# Mutating a helical minibinder against an AcrR family regulator

One aspartate on a target helix has two of the binder's arginines beside it, and it is the place to start reading this interface. The target is an AcrR family transcriptional regulator from Saccharothrix, and the binder is a helical minibinder of 89 residues. Structures and outcomes alike are computed: nothing here has been tested in the laboratory, and every effect described is a model's prediction.

Target sequence: MMARQREPGTRDRILDTAARLFTEHGVRAVGMQRIVDECGCGKNLLYREFPGKDALVVAHLARIRSLWMDQVEQATAPLVDDPAAQLVAITRLAAGQVGEVDYRGCAFRNCFTEFPDHEVGRFAADHLADVRAHIGELTRQTGLPNPELLAERIWLVIEGMYATAAHPGGERAGEVGVALVAELTGTTPTTNRSQHPA

Starting binder sequence: MSEELTPEEKEEVKEIVKELVAIMKENKIPLFRMFGVIALVELGGKPDDPEFQKEVAEKLKVSLETAKKILELLKKRGVGDIRRELVKS

The aspartate is target Asp126. Binder Arg83 and Arg84, on helix 5, both form salt bridges with it. Arg83 also pairs with target Asp130, and its side chain hydrogen-bonds to the backbone of Asp126. Arg84 lies near target Arg122, a like charge. Further along helix 5, binder Val87 rests on target Ala133.

Helix 2 of the binder supplies most of the rest. Phe32 lies against target Val72, Glu73 and His134, Phe35 against Met69 and Asp130, Ala39 against Arg65 and Ser66, and Leu43 against Ala62 and Arg63. Arg33 pairs with target Glu73, while Glu42 pairs with target Arg65 and touches Phe123. From helix 3, binder Lys59 reaches target Asp70.

Each step below changes the reference, meaning the best design so far. A variant predicted to bind better becomes the new reference; otherwise the reference stays.

1. Explain whether the p.Phe35Met/p.Arg83Gln variant gains or loses affinity for the target compared with the reference. It is predicted to lose affinity, so the starting design remains the reference. In that design, binder Phe35 covers target Met69 and Asp130, and Arg83 holds Asp126 and Asp130 through charge. The model does not settle on a reliable placement for the variant, so its new contacts cannot be read. Methionine lacks phenylalanine's aromatic ring, which may matter here, but with two mutations together the loss cannot be divided between them.

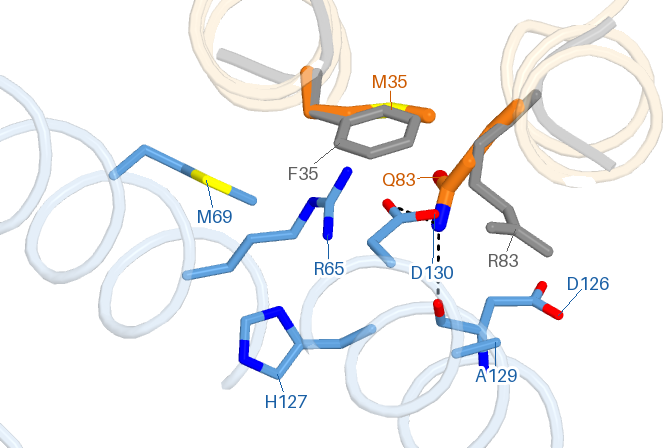
Close-up of p.Phe35Met and p.Arg83Gln near target Met69, Asp126 and Asp130, with the old side chains gray, the new ones orange and the target's residues blue. These views use one predicted model apiece and draw its polar contacts as dashes; only those that persist from model to model count as bonds in the text.

2. What does p.Ala39Met/p.Lys59Gln do to the binder's affinity for the target? It is predicted to lower it, and the reference is unchanged. Binder Ala39, on helix 2, sits against target Arg65 and Ser66; Lys59, on helix 3, forms a salt bridge with target Asp70. No dependable pose emerges for the variant. Glutamine carries no charge, so it cannot replace that salt bridge, which probably contributes. The larger methionine at 39 may contribute too, and nothing here separates the two.

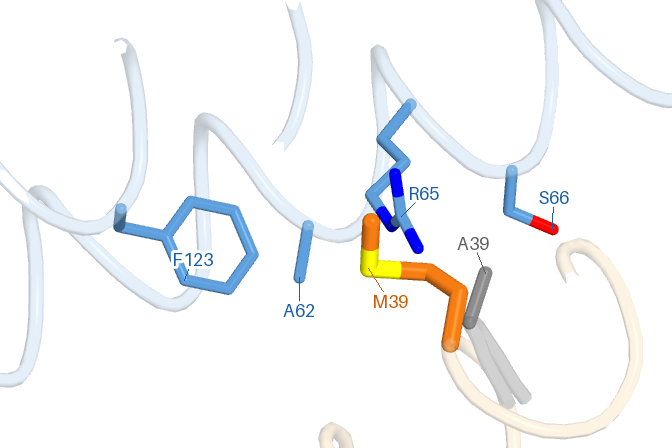
Close-up of p.Ala39Met, laid onto the earlier design's pose, with target Ala62, Arg65, Ser66 and Phe123.

3. Label the p.Phe35Trp/p.Arg83Gln variant as gain, loss or neutral with respect to binding. Loss, and a large one by prediction; the reference stays. The same two binder positions change as in step 1, so the contacts at stake are again those with target Met69, Asp126 and Asp130. The variant's placement is too uncertain to show what replaces them. Tryptophan is aromatic but bulkier than phenylalanine, and a poor fit at 35 is a plausible inference, though not one this pair can prove.

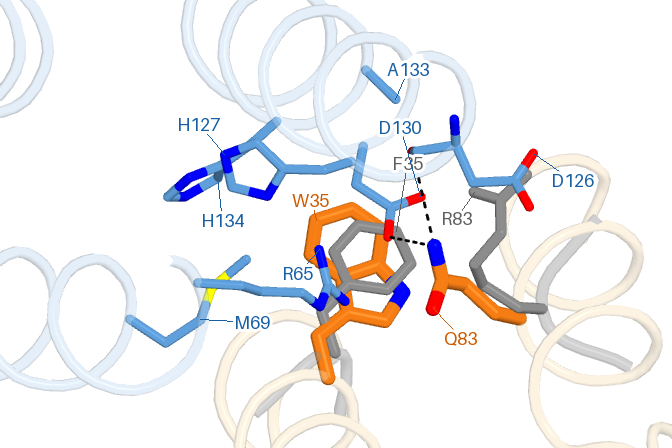
Close-up of p.Phe35Trp and p.Arg83Gln with target Met69, Asp126, Asp130 and neighboring residues.

4. Is binding to the target preserved, improved or reduced following p.Glu42Gln? Reduced, and strongly so in the prediction; the reference does not move. Binder Glu42, on helix 2, forms a salt bridge with target Arg65 and also touches Phe123. Glutamine is nearly the same size but neutral, so the likely cost is the lost charge pairing with Arg65. The model gives no trustworthy pose in which to check this.

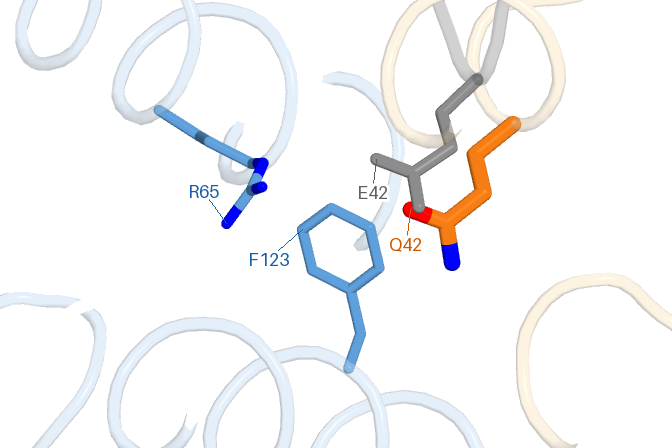
Close-up of p.Glu42Gln with target Arg65 and Phe123.

5. Weaker or stronger: the binder with p.Phe35Leu? Weaker, according to the prediction, and the reference is kept. This mutation stands alone, so the loss belongs to position 35. Phenylalanine there covers target Met69 and Asp130. Leucine is also nonpolar but smaller and not aromatic, which suggests that greasiness alone is not enough at this spot. The leucine's own contacts remain unresolved.

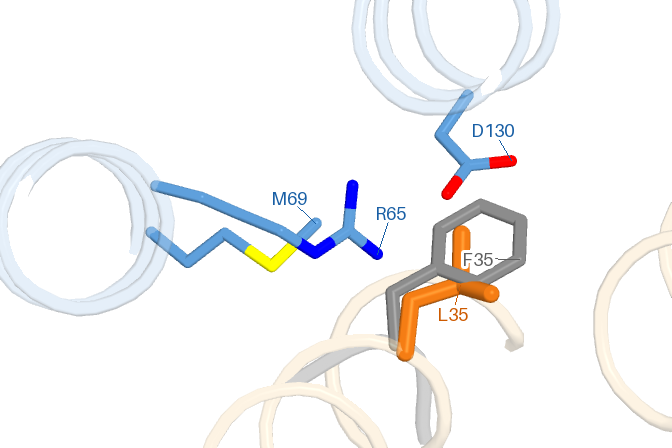
Close-up of p.Phe35Leu with target Arg65, Met69 and Asp130.

6. If we swap in the p.Leu31Tyr/p.Arg84Phe variant, does the binder hold onto the target any differently? Yes, it is predicted to lose much of its hold, and the reference stands. Binder Leu31, on helix 2, makes only slight contact with target Ala133 and Glu137. Arg84 does more, forming a salt bridge with target Asp126 despite the like charge of Arg122 nearby. Phenylalanine cannot form that salt bridge, a likely part of the loss. The variant's pose is unreliable, and the share due to Tyr31 is unknown.

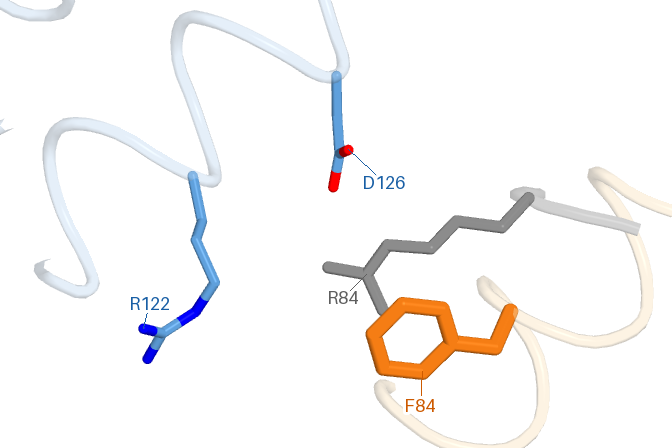
Close-up of p.Arg84Phe with target Arg122 and Asp126.

7. Explain whether the p.Arg83Gln variant gains or loses affinity for the target compared with the reference. It gains affinity in the prediction, and the design with Gln83 becomes the new reference. Binder Arg83 had salt bridges to target Asp126 and Asp130. Gln83 gives these up but still hydrogen-bonds to the backbone of Asp126, adds a hydrogen bond to Asp130, and stays packed against both. Elsewhere, binder Glu3 comes to rest on target Arg122. The contacts do not show why this beats two salt bridges. Because this mutation helps when alone, the changes at Phe35 are the likelier source of the losses in steps 1 and 3.

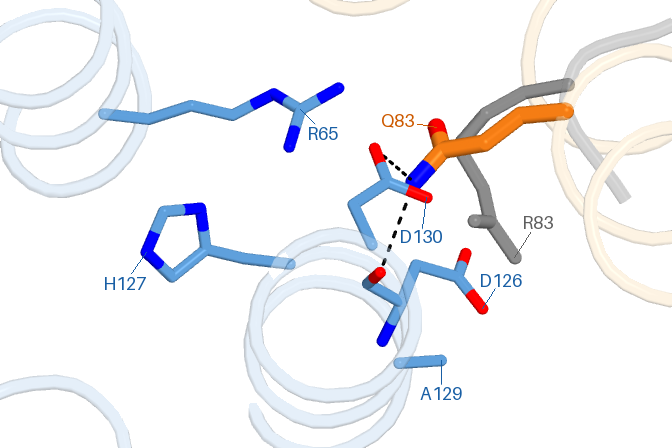
Close-up of p.Arg83Gln with target Asp126, Asp130 and neighboring residues.

8. What does p.Leu31Arg/p.Arg84Asp do to the binder's affinity for the target? It is predicted to lower it greatly, leaving the Gln83 design as the reference. In that design, the backbone of binder Leu31 hydrogen-bonds to target Glu137, and Arg84 packs on and pairs with Asp126. Aspartate at 84 would set a negative charge facing the negative Asp126, so repulsion is a reasonable inference. The pose is not dependable, and the effect of Arg31 cannot be separated.

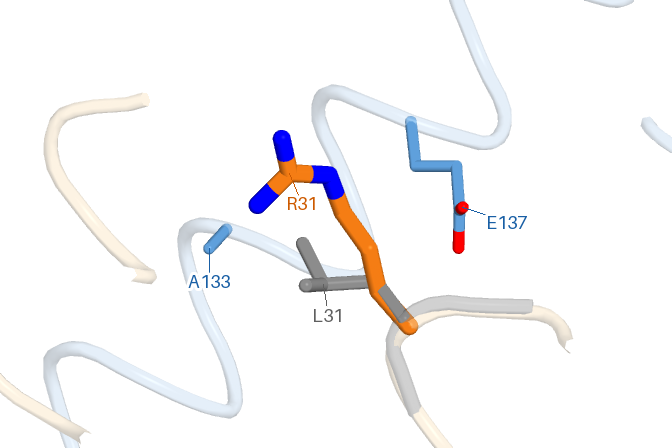
Close-up of p.Leu31Arg, laid onto the earlier design's pose, with target Ala133 and Glu137.

9. Label the p.Phe35Glu/p.Arg84His variant as gain, loss or neutral with respect to binding. Loss, again predicted to be large, and the reference is retained. Binder Phe35 now lies against target Met69, Asp130 and Ala133, while Arg84 pairs with Asp126. Glutamate would trade the aromatic ring for a negative charge close to Asp130, which probably hurts. How much the histidine adds is unclear, and the model offers no firm placement for either new side chain.

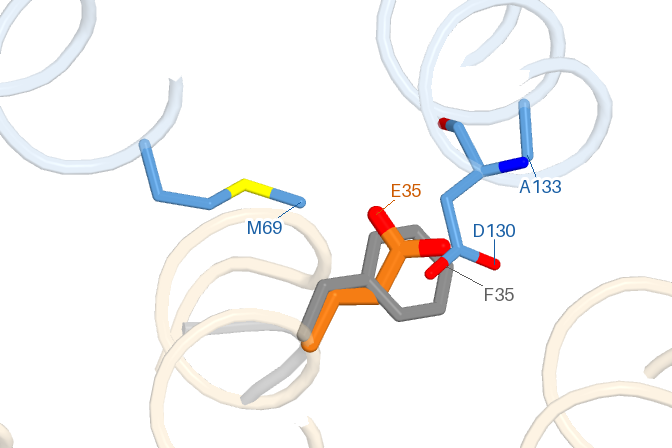
Close-up of p.Phe35Glu, laid onto the earlier design's pose, with target Met69, Asp130 and Ala133.

10. Is binding to the target preserved, improved or reduced following p.Leu31Val? Reduced, by prediction, so the reference holds. Here the new contacts are visible. The backbone hydrogen bond from binder residue 31 to target Glu137 disappears, and Val31 only grazes that residue. Binder Ala39 gains contact with target Ser66, but this does not offset the loss. Valine is smaller than leucine, which may leave this edge of helix 2 less well held.

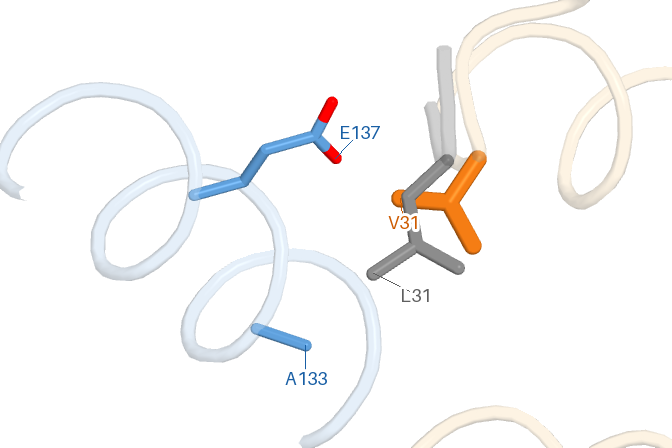
Close-up of p.Leu31Val with target Ala133 and Glu137.

11. Weaker or stronger: the binder with p.Met1Ser/p.Gly36Arg? Stronger, the model predicts, and this design becomes the new reference. Binder residue 1, in a loop, has only passing contact with the target before and after. Gly36, on helix 2, merely brushes target Met69, whereas Arg36 packs on Met69 and Glu73 and forms a salt bridge with Asp70. Binder Val87 also gains target Ala129, while Phe35 gives up Met69. A positive side chain among acidic residues is a natural explanation, although Ser1 was not tried separately.

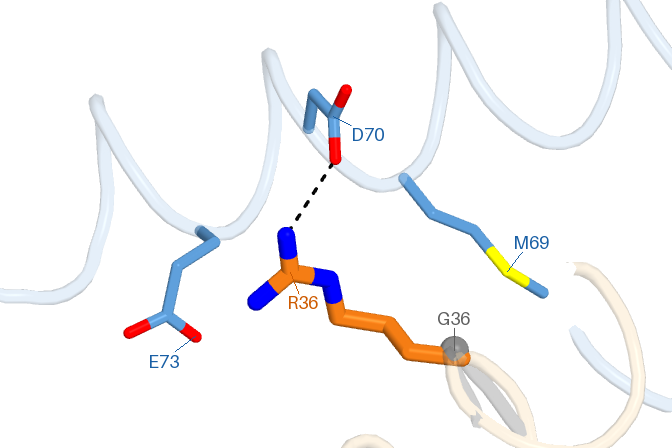
Close-up of p.Gly36Arg with target Met69, Asp70 and Glu73.

12. If we swap in the p.Phe35Asn/p.Arg84Lys variant, does the binder hold onto the target any differently? Yes, it is predicted to hold far less well, and the reference stays put. Binder Phe35 packs on target Asp130 and Ala133; Asn35 has only faint contact with Arg65, Met69 and Asp130. Lys84 loses the salt bridge with Asp126. Gln83 also loses its hydrogen bond to the backbone of Asp126 and its packing on Asp130, and Leu31 its backbone bond to Glu137. Asparagine is small and polar, a likely poor substitute for an aromatic ring, but the two mutations share the blame.

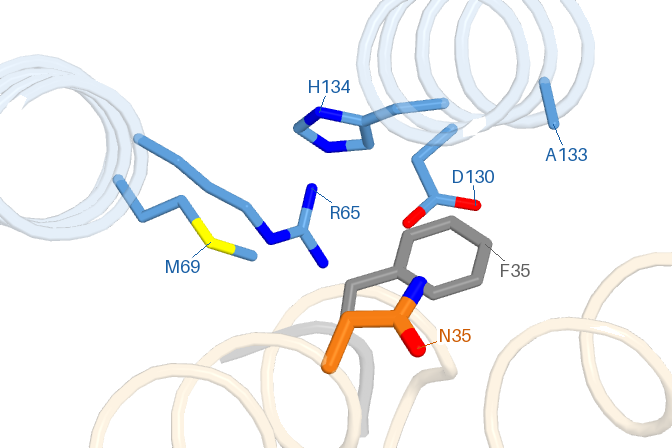
Close-up of p.Phe35Asn with target Met69, Asp130, Ala133 and neighboring residues.

13. Explain whether the p.Arg33Ala/p.Glu42Arg variant gains or loses affinity for the target compared with the reference. It is expected to lose affinity, and the reference carries on. Binder Arg33 pairs with target Glu73, and Ala33 touches nothing steadily. Arg42 keeps Phe123 and finds a new salt bridge with Asp126, but gives up the one with Arg65. Ala39 gains Met69, while Leu43 loses Arg63 and Ser66. The uncharged alanine cannot pair with Glu73, which probably costs binding; the effect of Arg42 is not isolated.

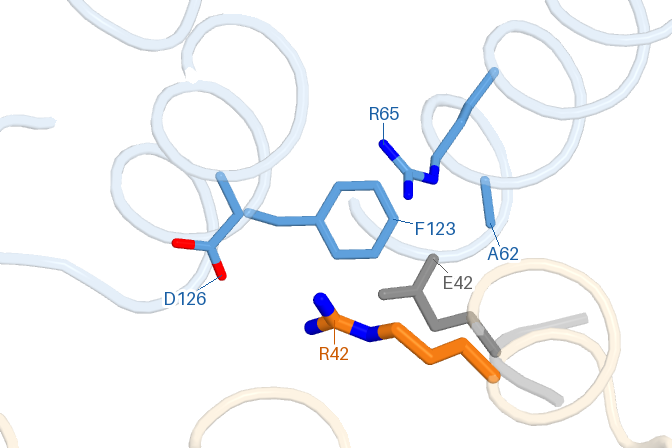
Close-up of p.Glu42Arg with target Ala62, Arg65, Phe123 and Asp126.

14. What does p.Leu20Ile/p.Phe35Met do to the binder's affinity for the target? It is predicted to lower it, and the reference remains. Binder residue 20, on helix 1, has no steady target contact with either side chain. Met35 keeps target Asp130 but drops Ala133. Contacts also vanish between binder Leu31 and Glu137, Leu43 and Ser66, and Val87 and Ala129. Losing the aromatic ring at 35 is the likelier cause, though the isoleucine is not excluded.

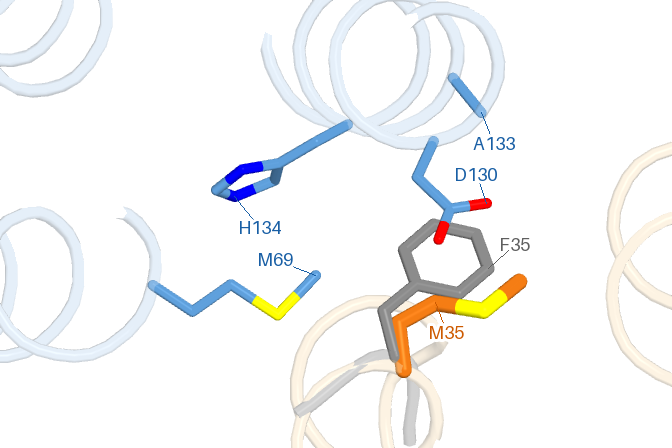
Close-up of p.Phe35Met with target Met69, Asp130, Ala133 and His134.

15. Label the p.Val87Ser variant as gain, loss or neutral with respect to binding. Loss, in the prediction, and the reference is not replaced. Binder Val87, on helix 5, packs on target Ala129. Ser87 forms a hydrogen bond with Asp130 instead and no longer packs on the alanine. Serine is small and polar, so the new bond apparently does not repay the lost nonpolar contact.

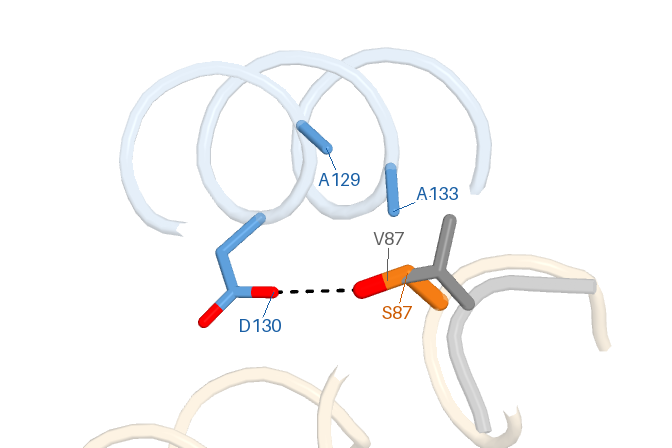
Close-up of p.Val87Ser with target Ala129, Asp130 and Ala133.

16. Is binding to the target preserved, improved or reduced following p.Ser1Tyr/p.Gln83Trp? Reduced, and by a wide margin in the prediction; the reference persists. Binder Ser1 only skims target Arg122. Gln83 matters more, with hydrogen bonds to the backbone of Asp126 and to Asp130. Tryptophan is bulky and has much less capacity for hydrogen bonding, so it is probably ill suited here. The pose is unresolved, and Tyr1 may also play a part.

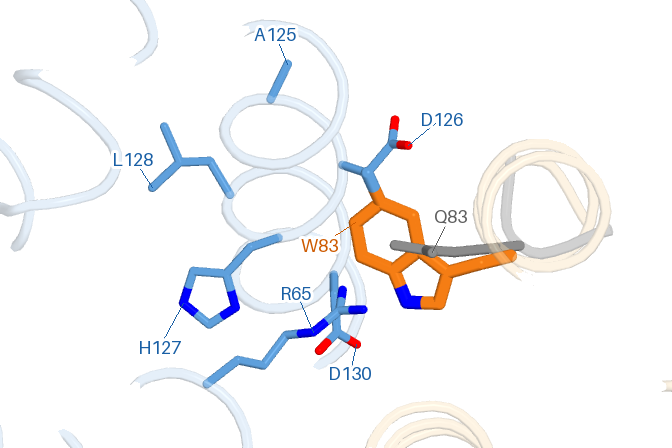
Close-up of p.Gln83Trp with target Asp126, Asp130 and neighboring residues.

17. Weaker or stronger: the binder with p.Leu43Tyr/p.Val87Asn? Much weaker, as predicted, and the reference is kept. Binder Leu43, on helix 2, packs on target Ala62, Arg63 and Ser66; Tyr43 swaps Ser66 for Leu15. Asn87 keeps Ala129 and adds a hydrogen bond to Asp130. On paper little is lost, so the contacts do not explain so large a drop, nor which mutation causes it.

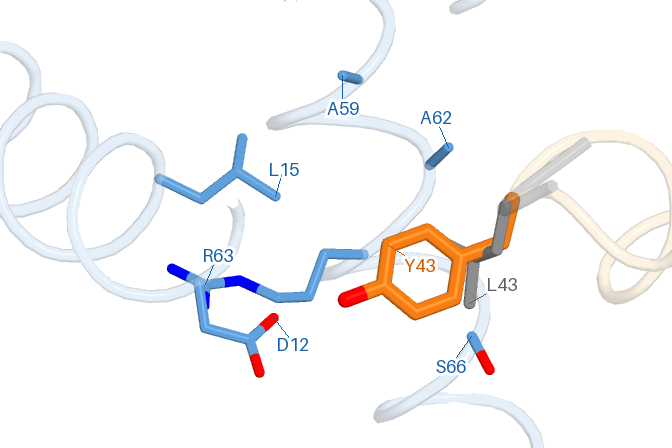
Close-up of p.Leu43Tyr with target Leu15, Ala62, Arg63, Ser66 and neighboring residues.

18. If we swap in the p.Glu42Gln/p.Val87Arg variant, does the binder hold onto the target any differently? Yes, it is predicted to hold on better, and it becomes the reference. Gln42 replaces the salt bridge to target Arg65 with a hydrogen bond and still touches Phe123. Arg87 forms salt bridges with Asp126 and Asp130, hydrogen-bonds to the backbone of Asp126, and packs on Ala129 and Ala133. Binder Arg36 gains packing on Asp70, while Leu31 loses its backbone bond to Glu137 and Leu43 loses Ser66. Since p.Glu42Gln alone was strongly unfavorable in step 4, Arg87, a positive charge beside two aspartates, is the likelier source of the gain. That remains tentative, because step 4 used an earlier reference.

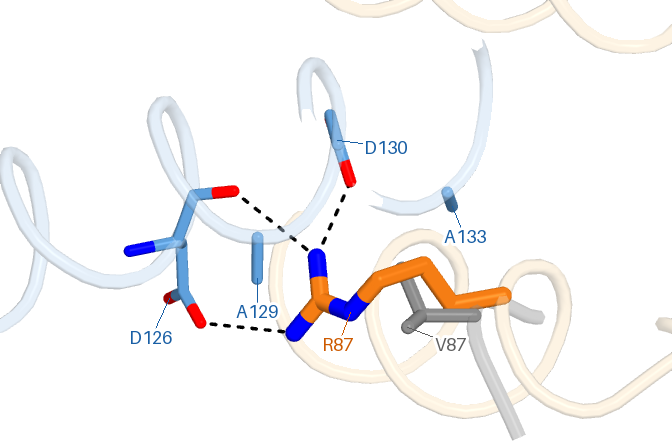
Close-up of p.Val87Arg with target Asp126, Ala129, Asp130 and Ala133.

The design from step 18 is the best overall, predicted to bind far more strongly than the start. It carries Ser1, Arg36, Gln42, Gln83 and Arg87.

Final binder sequence: SSEELTPEEKEEVKEIVKELVAIMKENKIPLFRMFRVIALVQLGGKPDDPEFQKEVAEKLKVSLETAKKILELLKKRGVGDIQRELRKS

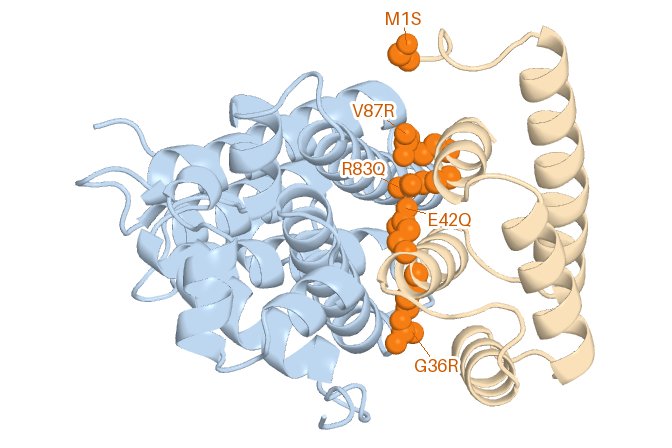
The whole final complex, with the target pale blue, the binder pale orange, and the side chains that differ from the start as orange spheres.

What does this target want from a binder? The predictions favor positive side chains where the target is acidic. Binder Arg33 meets Glu73, Arg36 meets Asp70, and Arg84 and Arg87 meet Asp126, with Arg87 also reaching Asp130. Phenylalanine, aspartate, histidine and lysine at 84 all accompany large predicted losses, though always beside a second mutation. Charge is not the whole answer, since glutamine is favored over arginine at 83, where it keeps its hydrogen bonds.

Between these charges, the predictions favor an aromatic ring of phenylalanine's size at binder position 35. Leucine alone is worse there, and methionine, tryptophan, glutamate and asparagine fare no better in combinations. Leucine is preferred to valine at 31, and the leucine at 43 is best left alone. At 87, small serine is unfavorable by itself, while long, charged arginine appears in the best design.

Position 42, facing target Arg65, calls for caution: glutamine looks poor alone in the starting design, yet is accepted alongside Arg87. What the predictions advise against is negative charge near Asp126 and Asp130, bulk at 83, and small or polar replacements for Phe35.